Engineer: The target is the pyruvate dehydrogenase complex repressor from Gammaproteobacteria: MAYSKIRQPKLSDVIEQQLEFLILEGTLRPGEKLPPERELAKQFDVSRPSLREAIQRLEAKGLLLRRQGGGTFVQSSLWQSFSDPAGGAALRPS

The starting nanobody, numbered sequentially rather than by an antibody scheme, is: QVQLQESGGGLVQPGGSLRLSCTASESISRFMLMGWYRQISGKERELVARIWPNGEYTDYSDSVKGRFTITRDNTKNTVYLQMNSLKRGDTAVYYCNAARITSGPVEEIWGQGTQVTVSS

Predicted structure:
């Protein structure tokens, strides 16, 4: 217990894990547009670089898609690639 | 339209405990960050504690670390603040706060506040 309190995760890791949680459980739906990065950073009281790093990692995982000048969207490809390497119908935990 | 209802405030002696509750009028599953702020008389509103969606990550102000614990129960649409070892300096109006993610702007919601008084 005491040892866990002297380590803190990086803020970008926390943001990434929490957004991933919302995407994978279906709270943030495929195709949904996230708020502008500036507003999201303000509401979470985090630096824009930390938020941007988290978004970039989620984009690299195929969970988000950033469009030039058009915002950030939850990727609709969740049904195909991440949980079914055989290429069949994807099964996802709820 | 979404409302946050605080409860559990009151008068307590130094060293005592209180548990604050904040219940939302709808599901909190889309609330990214929820937490408690307080306003000590004559000062600006300050962060007390906040909790992330899956409940594993929490953040506390230095003045309350080790004494206050925030928890989140999505099934009851409620966030709790357990306040132990209360001090006179904890006397304040405590406000629940949440940010709901929408497809547009982030929607920020505040409760009306609940008074906590720690008296000698």
């Amino acid at each position: 217990m005491a040892y866990s309190k002297i380590r803190q995760p990086k803020l970008s890791d926390v943001i990434e894990q929490q957004l991933e949680f919302l995407i994978l459980e279906g709270t943030l739906r495929p195709g949904e547009k996230l708020p502008p990065e500036r507003e999201l950073a303000k509401q979470f009281d985090v630096s824009r670089p930390s938020l941007r790093e988290a978004i970039q990692r989620l984009e690299a995982k195929g969970l988000l898609l950033r469009r030039q000048g058009g915002g950030t969207f939850v990727q609709s490809s969740l049904w195909q690639s991440f949980s079914d390497p055989a290429g069949g119908a994807a099964l996802r935990p709820s | 339209q979404v409302q946050l209802q605080e409860s559990g405030g009151g008068l307590v002696q130094p060293g005592g405990s209180l548990r604050l509750s904040c219940t939302a009028s709808e599901s909190i599953s889309r609330f990214m960050l929820m937490g408690w702020y307080r306003q000590i008389s004559g000062k600006e509103r300050e962060l007390v504690a906040r909790i992330w969606p899956n409940g594993e990550y929490t953040d506390y102000s230095d003045s309350v670390k080790g004494r206050f614990t925030i928890t989140r129960d999505n099934t009851k649409n409620t966030v709790y603040l357990q306040m132990n070892s209360l001090k006179r300096g904890d006397t304040a109006v405590y406000y629940c706060n949440a940010a709901r993610i929408t497809s547009g702007p982030v929607e920020e919601i505040w409760g009306q506040g609940t008074q906590v008084t720690v008296s000698s």

Where is the site?

Analyst: It spans the target's helical residues Val14, Gln18, Phe21, Leu22, Gln43 and Phe44, plus neighboring loops. All structures and binding effects here are computed, not measured.

Engineer: Does mutating the binder's Arg30 to Ser, Asn54 to Ala and Thr102 to Val reduce binding?

Analyst: Yes, sharply, with no reliable pose predicted. Arg30 in CDR1 normally pairs with target Glu32, Asn54 in CDR2 hydrogen-bonds to target Gln18, and Thr102 is peripheral. Losing those polar side chains may matter, but no mutation is isolated.

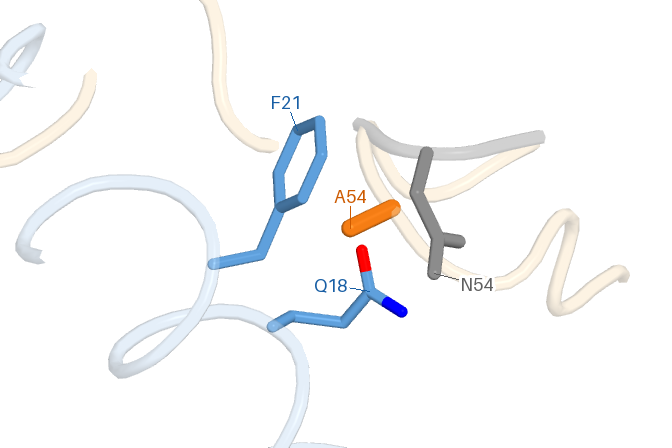
Asn54 to Ala, overlaid on the earlier pose, with the old side chain gray, the new one orange, and target Gln18 and Phe21 blue. In every panel, a dashed line is a polar contact in that particular model; only those that persist from model to model count as bonds in the text.

Engineer: How would Ser103 to Arg in CDR3 change the interaction?

Analyst: Predicted binding stays about level. Ser103 grazes target Lys33, while Arg rests against target Glu32. The pose shifts, adding contacts with target Gln18 and Phe21 but breaking the salt bridges of binder Arg30 and Arg50, plausibly an even trade.

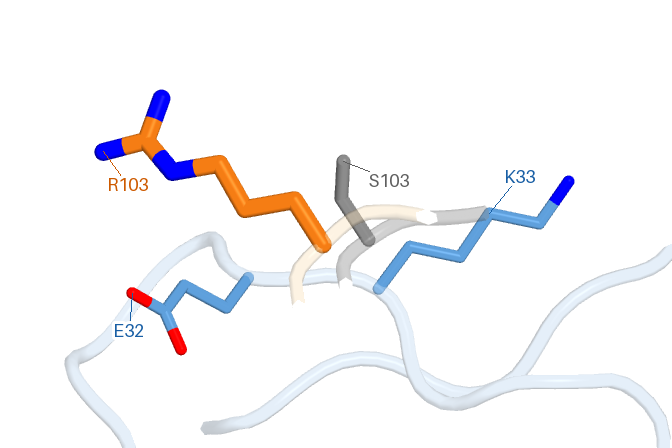
Ser103 to Arg, with target Glu32 and Lys33.

Engineer: Is the Tyr57 to Phe mutant stronger or weaker than the starting design?

Analyst: Neither, by prediction. This CDR2 ring still covers target Pro9 and Val14 but loses its hydrogen bond to target Gln17, suggesting the hydroxyl is dispensable.

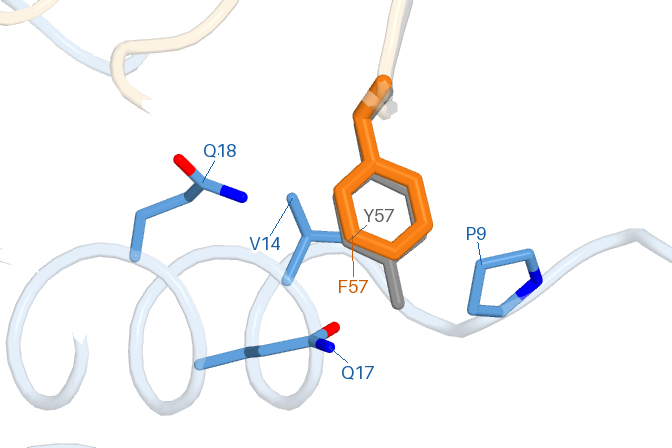
Tyr57 to Phe, with target Pro9, Val14, Gln17 and Gln18.

Engineer: Would Arg30 to His with Ser103 to Glu be worth keeping?

Analyst: No, predicted binding collapses, leaving no dependable pose. His is shorter and mostly neutral, a poor substitute opposite target Glu32, and Glu103 adds negative charge nearby. Either could contribute.

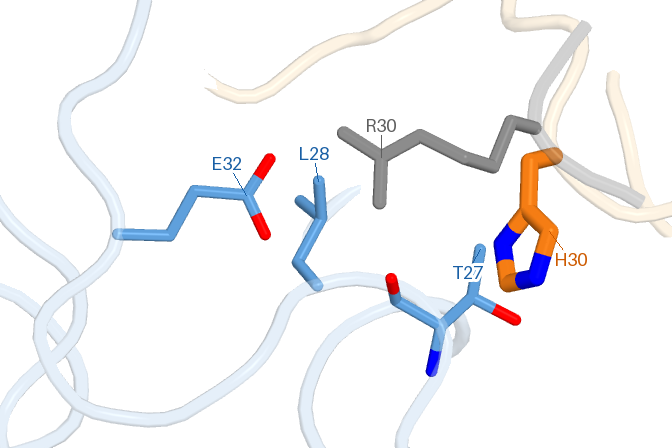
Arg30 to His, overlaid on the earlier pose, with target Thr27, Leu28 and Glu32.

Engineer: Does Glu108 to Met reduce binding?

Analyst: Yes, severely in the prediction, and no pose is convincing. Glu108 in CDR3 has no persistent target contact, so the contacts don't explain it.

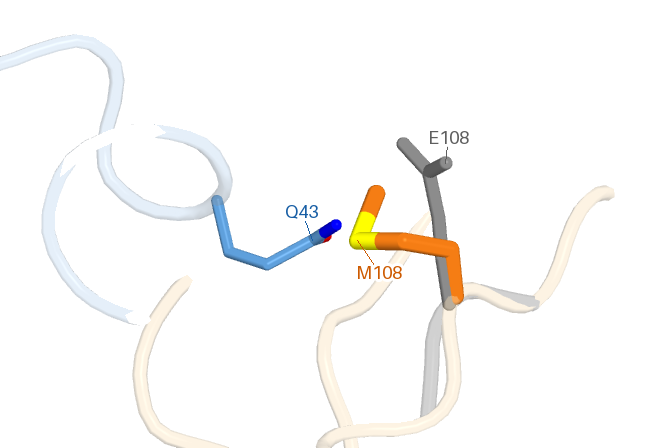
Glu108 to Met, overlaid on the earlier pose, with target Gln43.

Engineer: How would Asn54 to Gln with Ala99 to Leu change things?

Analyst: They are predicted to strengthen binding. The longer Gln keeps both hydrogen bonds to target Gln18 and now lies against it too. In CDR3, Ala99 touches target Gln43, whereas Leu reaches target Phe44, a natural hydrophobic partner. Binder Arg50 loses its salt bridge, yet the pair enters the working design.

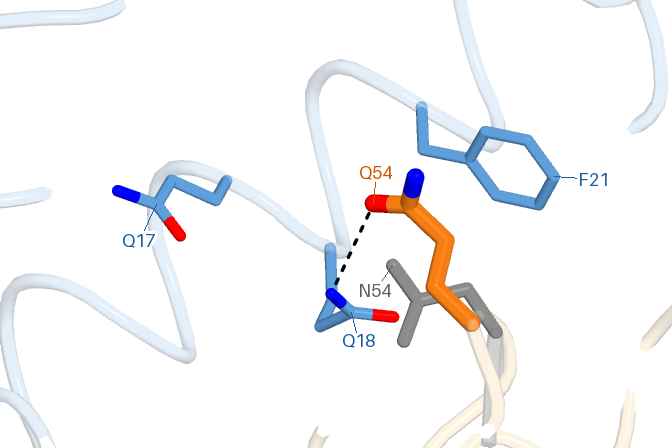
Asn54 to Gln, with target Gln17, Gln18 and Phe21.

Engineer: Is Gly55 to Ser stronger or weaker than that working design?

Analyst: Stronger, as modelled, so it stays. Gly makes no lasting contact, and Ser only brushes target Val14, Gln17 and Gln18. The benefit may be indirect, through a less flexible CDR2. Binder Ser29 meets target Phe21 and binder Phe31's backbone bonds to target Gln18, although Arg30 loses its polar contacts.

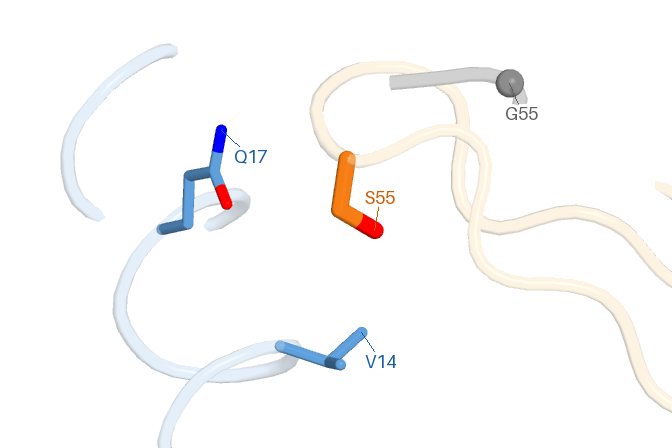
Gly55 to Ser, with the old binder overlaid on the new pose beside target Val14 and Gln17.

Engineer: Would Met32 to Leu with Gln54 to Ser be worth adopting?

Analyst: No, predicted binding drops steeply, with no trustworthy pose. Met32 in CDR1 nestles among target Gln18, Leu19, Leu22 and Phe44, and Gln54 spans target Gln17, Gln18 and Phe21. Leu may fit differently and Ser covers less, but their effects are inseparable.

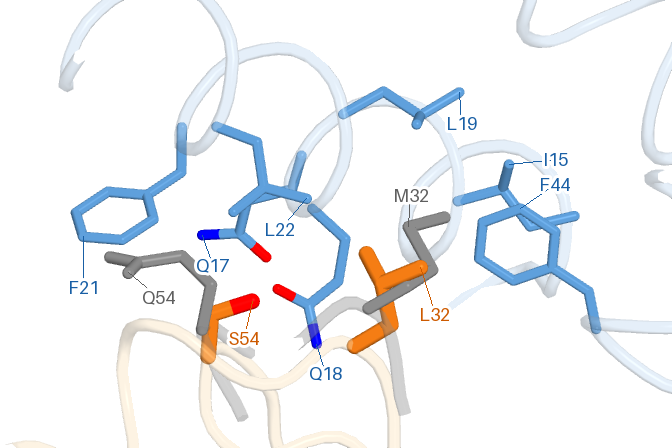
Met32 to Leu and Gln54 to Ser, with target residues including Gln18, Phe21, Leu22 and Phe44.

Engineer: Does Arg50 to Ser, with Ile101 to Tyr and Pro105 to Tyr, reduce binding?

Analyst: Yes, greatly, and the prediction finds no credible pose. Arg50 in CDR2 bonds to the backbone of target Phe44 and Asp45, probably beyond Ser's reach. Tyr may crowd Ile101's spot between target Leu28 and Phe44. Pro105 has no stable contact to lose.

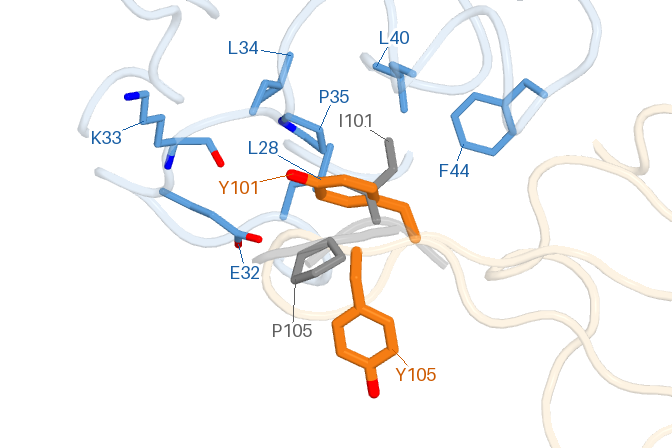
Ile101 to Tyr and Pro105 to Tyr, with target residues including Leu28, Pro35 and Phe44.

Engineer: How would Pro53 to Ser, Gln54 to Phe and Pro105 to Asn affect the interaction?

Analyst: They would weaken it, by prediction. Ser53 hydrogen-bonds to target Gln18, which Pro only skims, Phe54 keeps Gln's contacts, and Asn105 grazes target Pro35. Binder Ser29 leaves target Phe21, but the contacts don't clearly explain the decline.

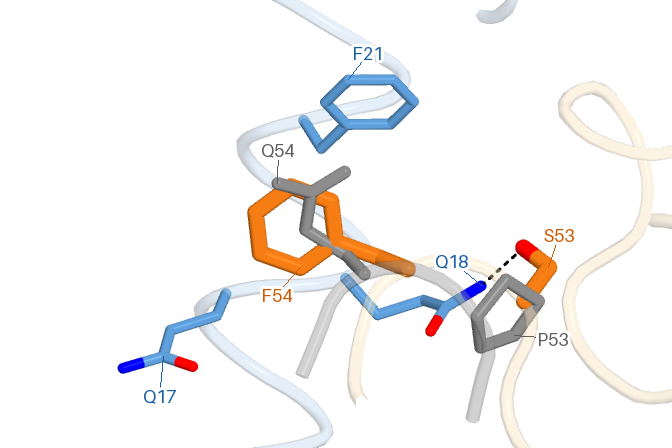
Gln54 to Phe and Pro53 to Ser, with target Gln17, Gln18 and Phe21.

Engineer: Is Pro53 to Asn alone stronger or weaker?

Analyst: Weaker, in the model. Like Pro, Asn hardly reaches target Gln18, so its amide seems wasted. Binder Phe31 loses its backbone bond to that residue, though Met32 gains one.

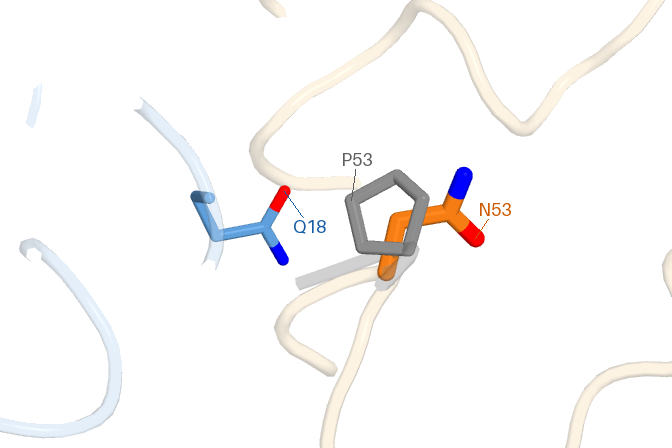
Pro53 to Asn, with target Gln18.

Engineer: Would Tyr57 to Trp with Ser103 to Gly be worth keeping?

Analyst: Not especially; predicted binding barely changes. Trp adds target Gln8 to Tyr's contacts with Pro9 and Val14, and Gly103's backbone bonds to target Glu32, which Ser only brushes. Both positions appear tolerant.

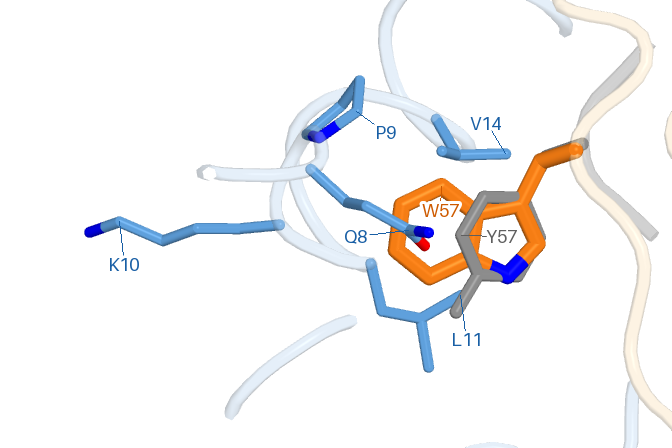
Tyr57 to Trp, with target residues including Gln8, Pro9 and Val14.

Engineer: Does Arg50 to Leu with Pro53 to Gln reduce binding?

Analyst: Yes, the predicted loss is large, with no well-defined pose. Leu cannot reproduce Arg's hydrogen bonds to the target backbone, though Gln53 beside target Gln18 may share the blame.

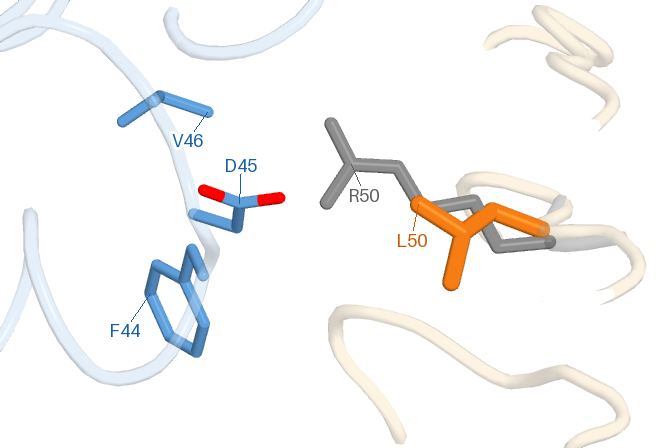
Arg50 to Leu, overlaid on the earlier pose, with target Phe44, Asp45 and Val46.

Engineer: How would Gln54 to Ser, Ser55 to Gly and Val106 to Ile change the interaction?

Analyst: They are expected to weaken it. Ile106 extends Val's contact with target Gln43 to Pro35, Glu39 and Leu40, and Ser54 still bonds to target Gln18. But the pose shifts, and the Ser29 and Phe31 contacts that came with Ser55 vanish. Undoing that mutation may outweigh the extra packing.

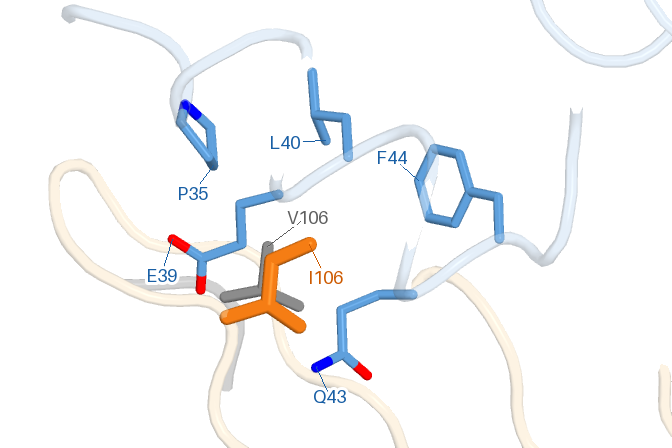
Val106 to Ile, with target Pro35, Glu39, Leu40, Gln43 and Phe44.

Engineer: Is the mutant with Arg50 to Asp, Gln54 to Met and Leu99 to Phe stronger or weaker?

Analyst: Far weaker by prediction, with no pose to rely on. Asp puts negative charge near target Asp45, Met removes the amide beside target Gln18, and Phe may crowd target Phe44. Any could be responsible.

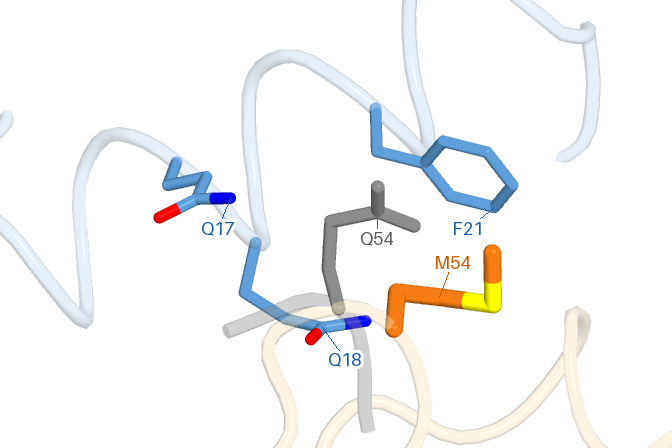
Gln54 to Met, overlaid on the earlier pose, with target Gln17, Gln18 and Phe21.

Engineer: Would Met32 to Val, Pro53 to Thr and Glu108 to Asn be worth adopting?

Analyst: Yes, predicted binding improves, and all three stay. The smaller Val keeps target Gln18 and Phe44 while giving up Leu19 and Leu22. Thr53, unlike Pro, bonds to target Gln18 through both backbone and side chain. Asn108 gains a hydrogen bond to target Gln43. These bonds may help, but the credit cannot be divided.

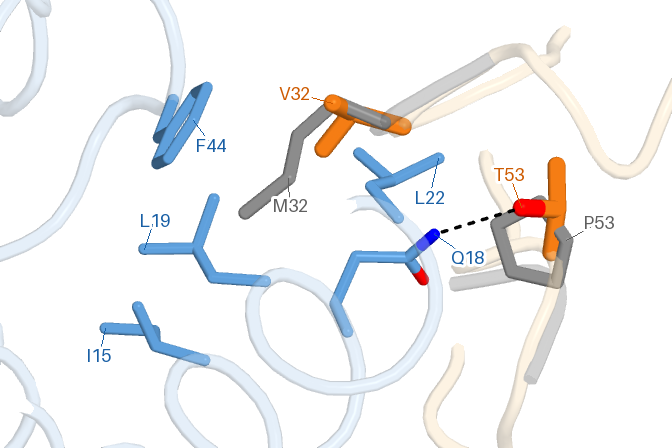
Met32 to Val and Pro53 to Thr, with target Ile15, Gln18, Leu19, Leu22 and Phe44.

Engineer: Which design is best overall?

Analyst: That last mutant, with a confidently modelled interface and predicted binding far above the start. It carries Val32, Thr53, Gln54, Ser55, Leu99 and Asn108: QVQLQESGGGLVQPGGSLRLSCTASESISRFVLMGWYRQISGKERELVARIWTQSEYTDYSDSVKGRFTITRDNTKNTVYLQMNSLKRGDTAVYYCNALRITSGPVENIWGQGTQVTVSS

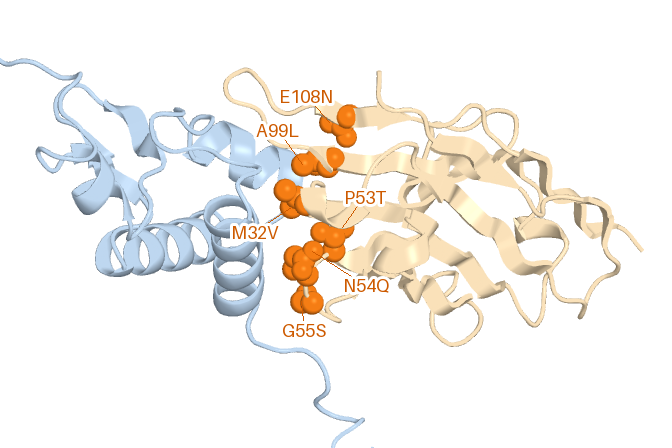
The final complex, with the target pale blue, the binder pale orange, and side chains that differ from the start as orange spheres.

Engineer: What does this target want from a binder?

Analyst: The predictions favor hydrogen bonds around target Gln18, from the binder's Phe31 backbone, Thr53 and Gln54, with Ser at 55. They favor hydrophobic side chains around target Phe44, from binder Val32, Leu33, Trp52, Leu99 and Ile101. At the edges, an aromatic at 57 covers target Pro9 and Val14, and Val106 and Asn108 meet target Gln43, while 103 is fairly permissive.

They disfavor Met at 108, Asn at 53 and a return to Gly at 55. Replacing Arg50, or Arg30 in the starting design, also looks risky: every such mutant fares far worse, though always alongside other mutations.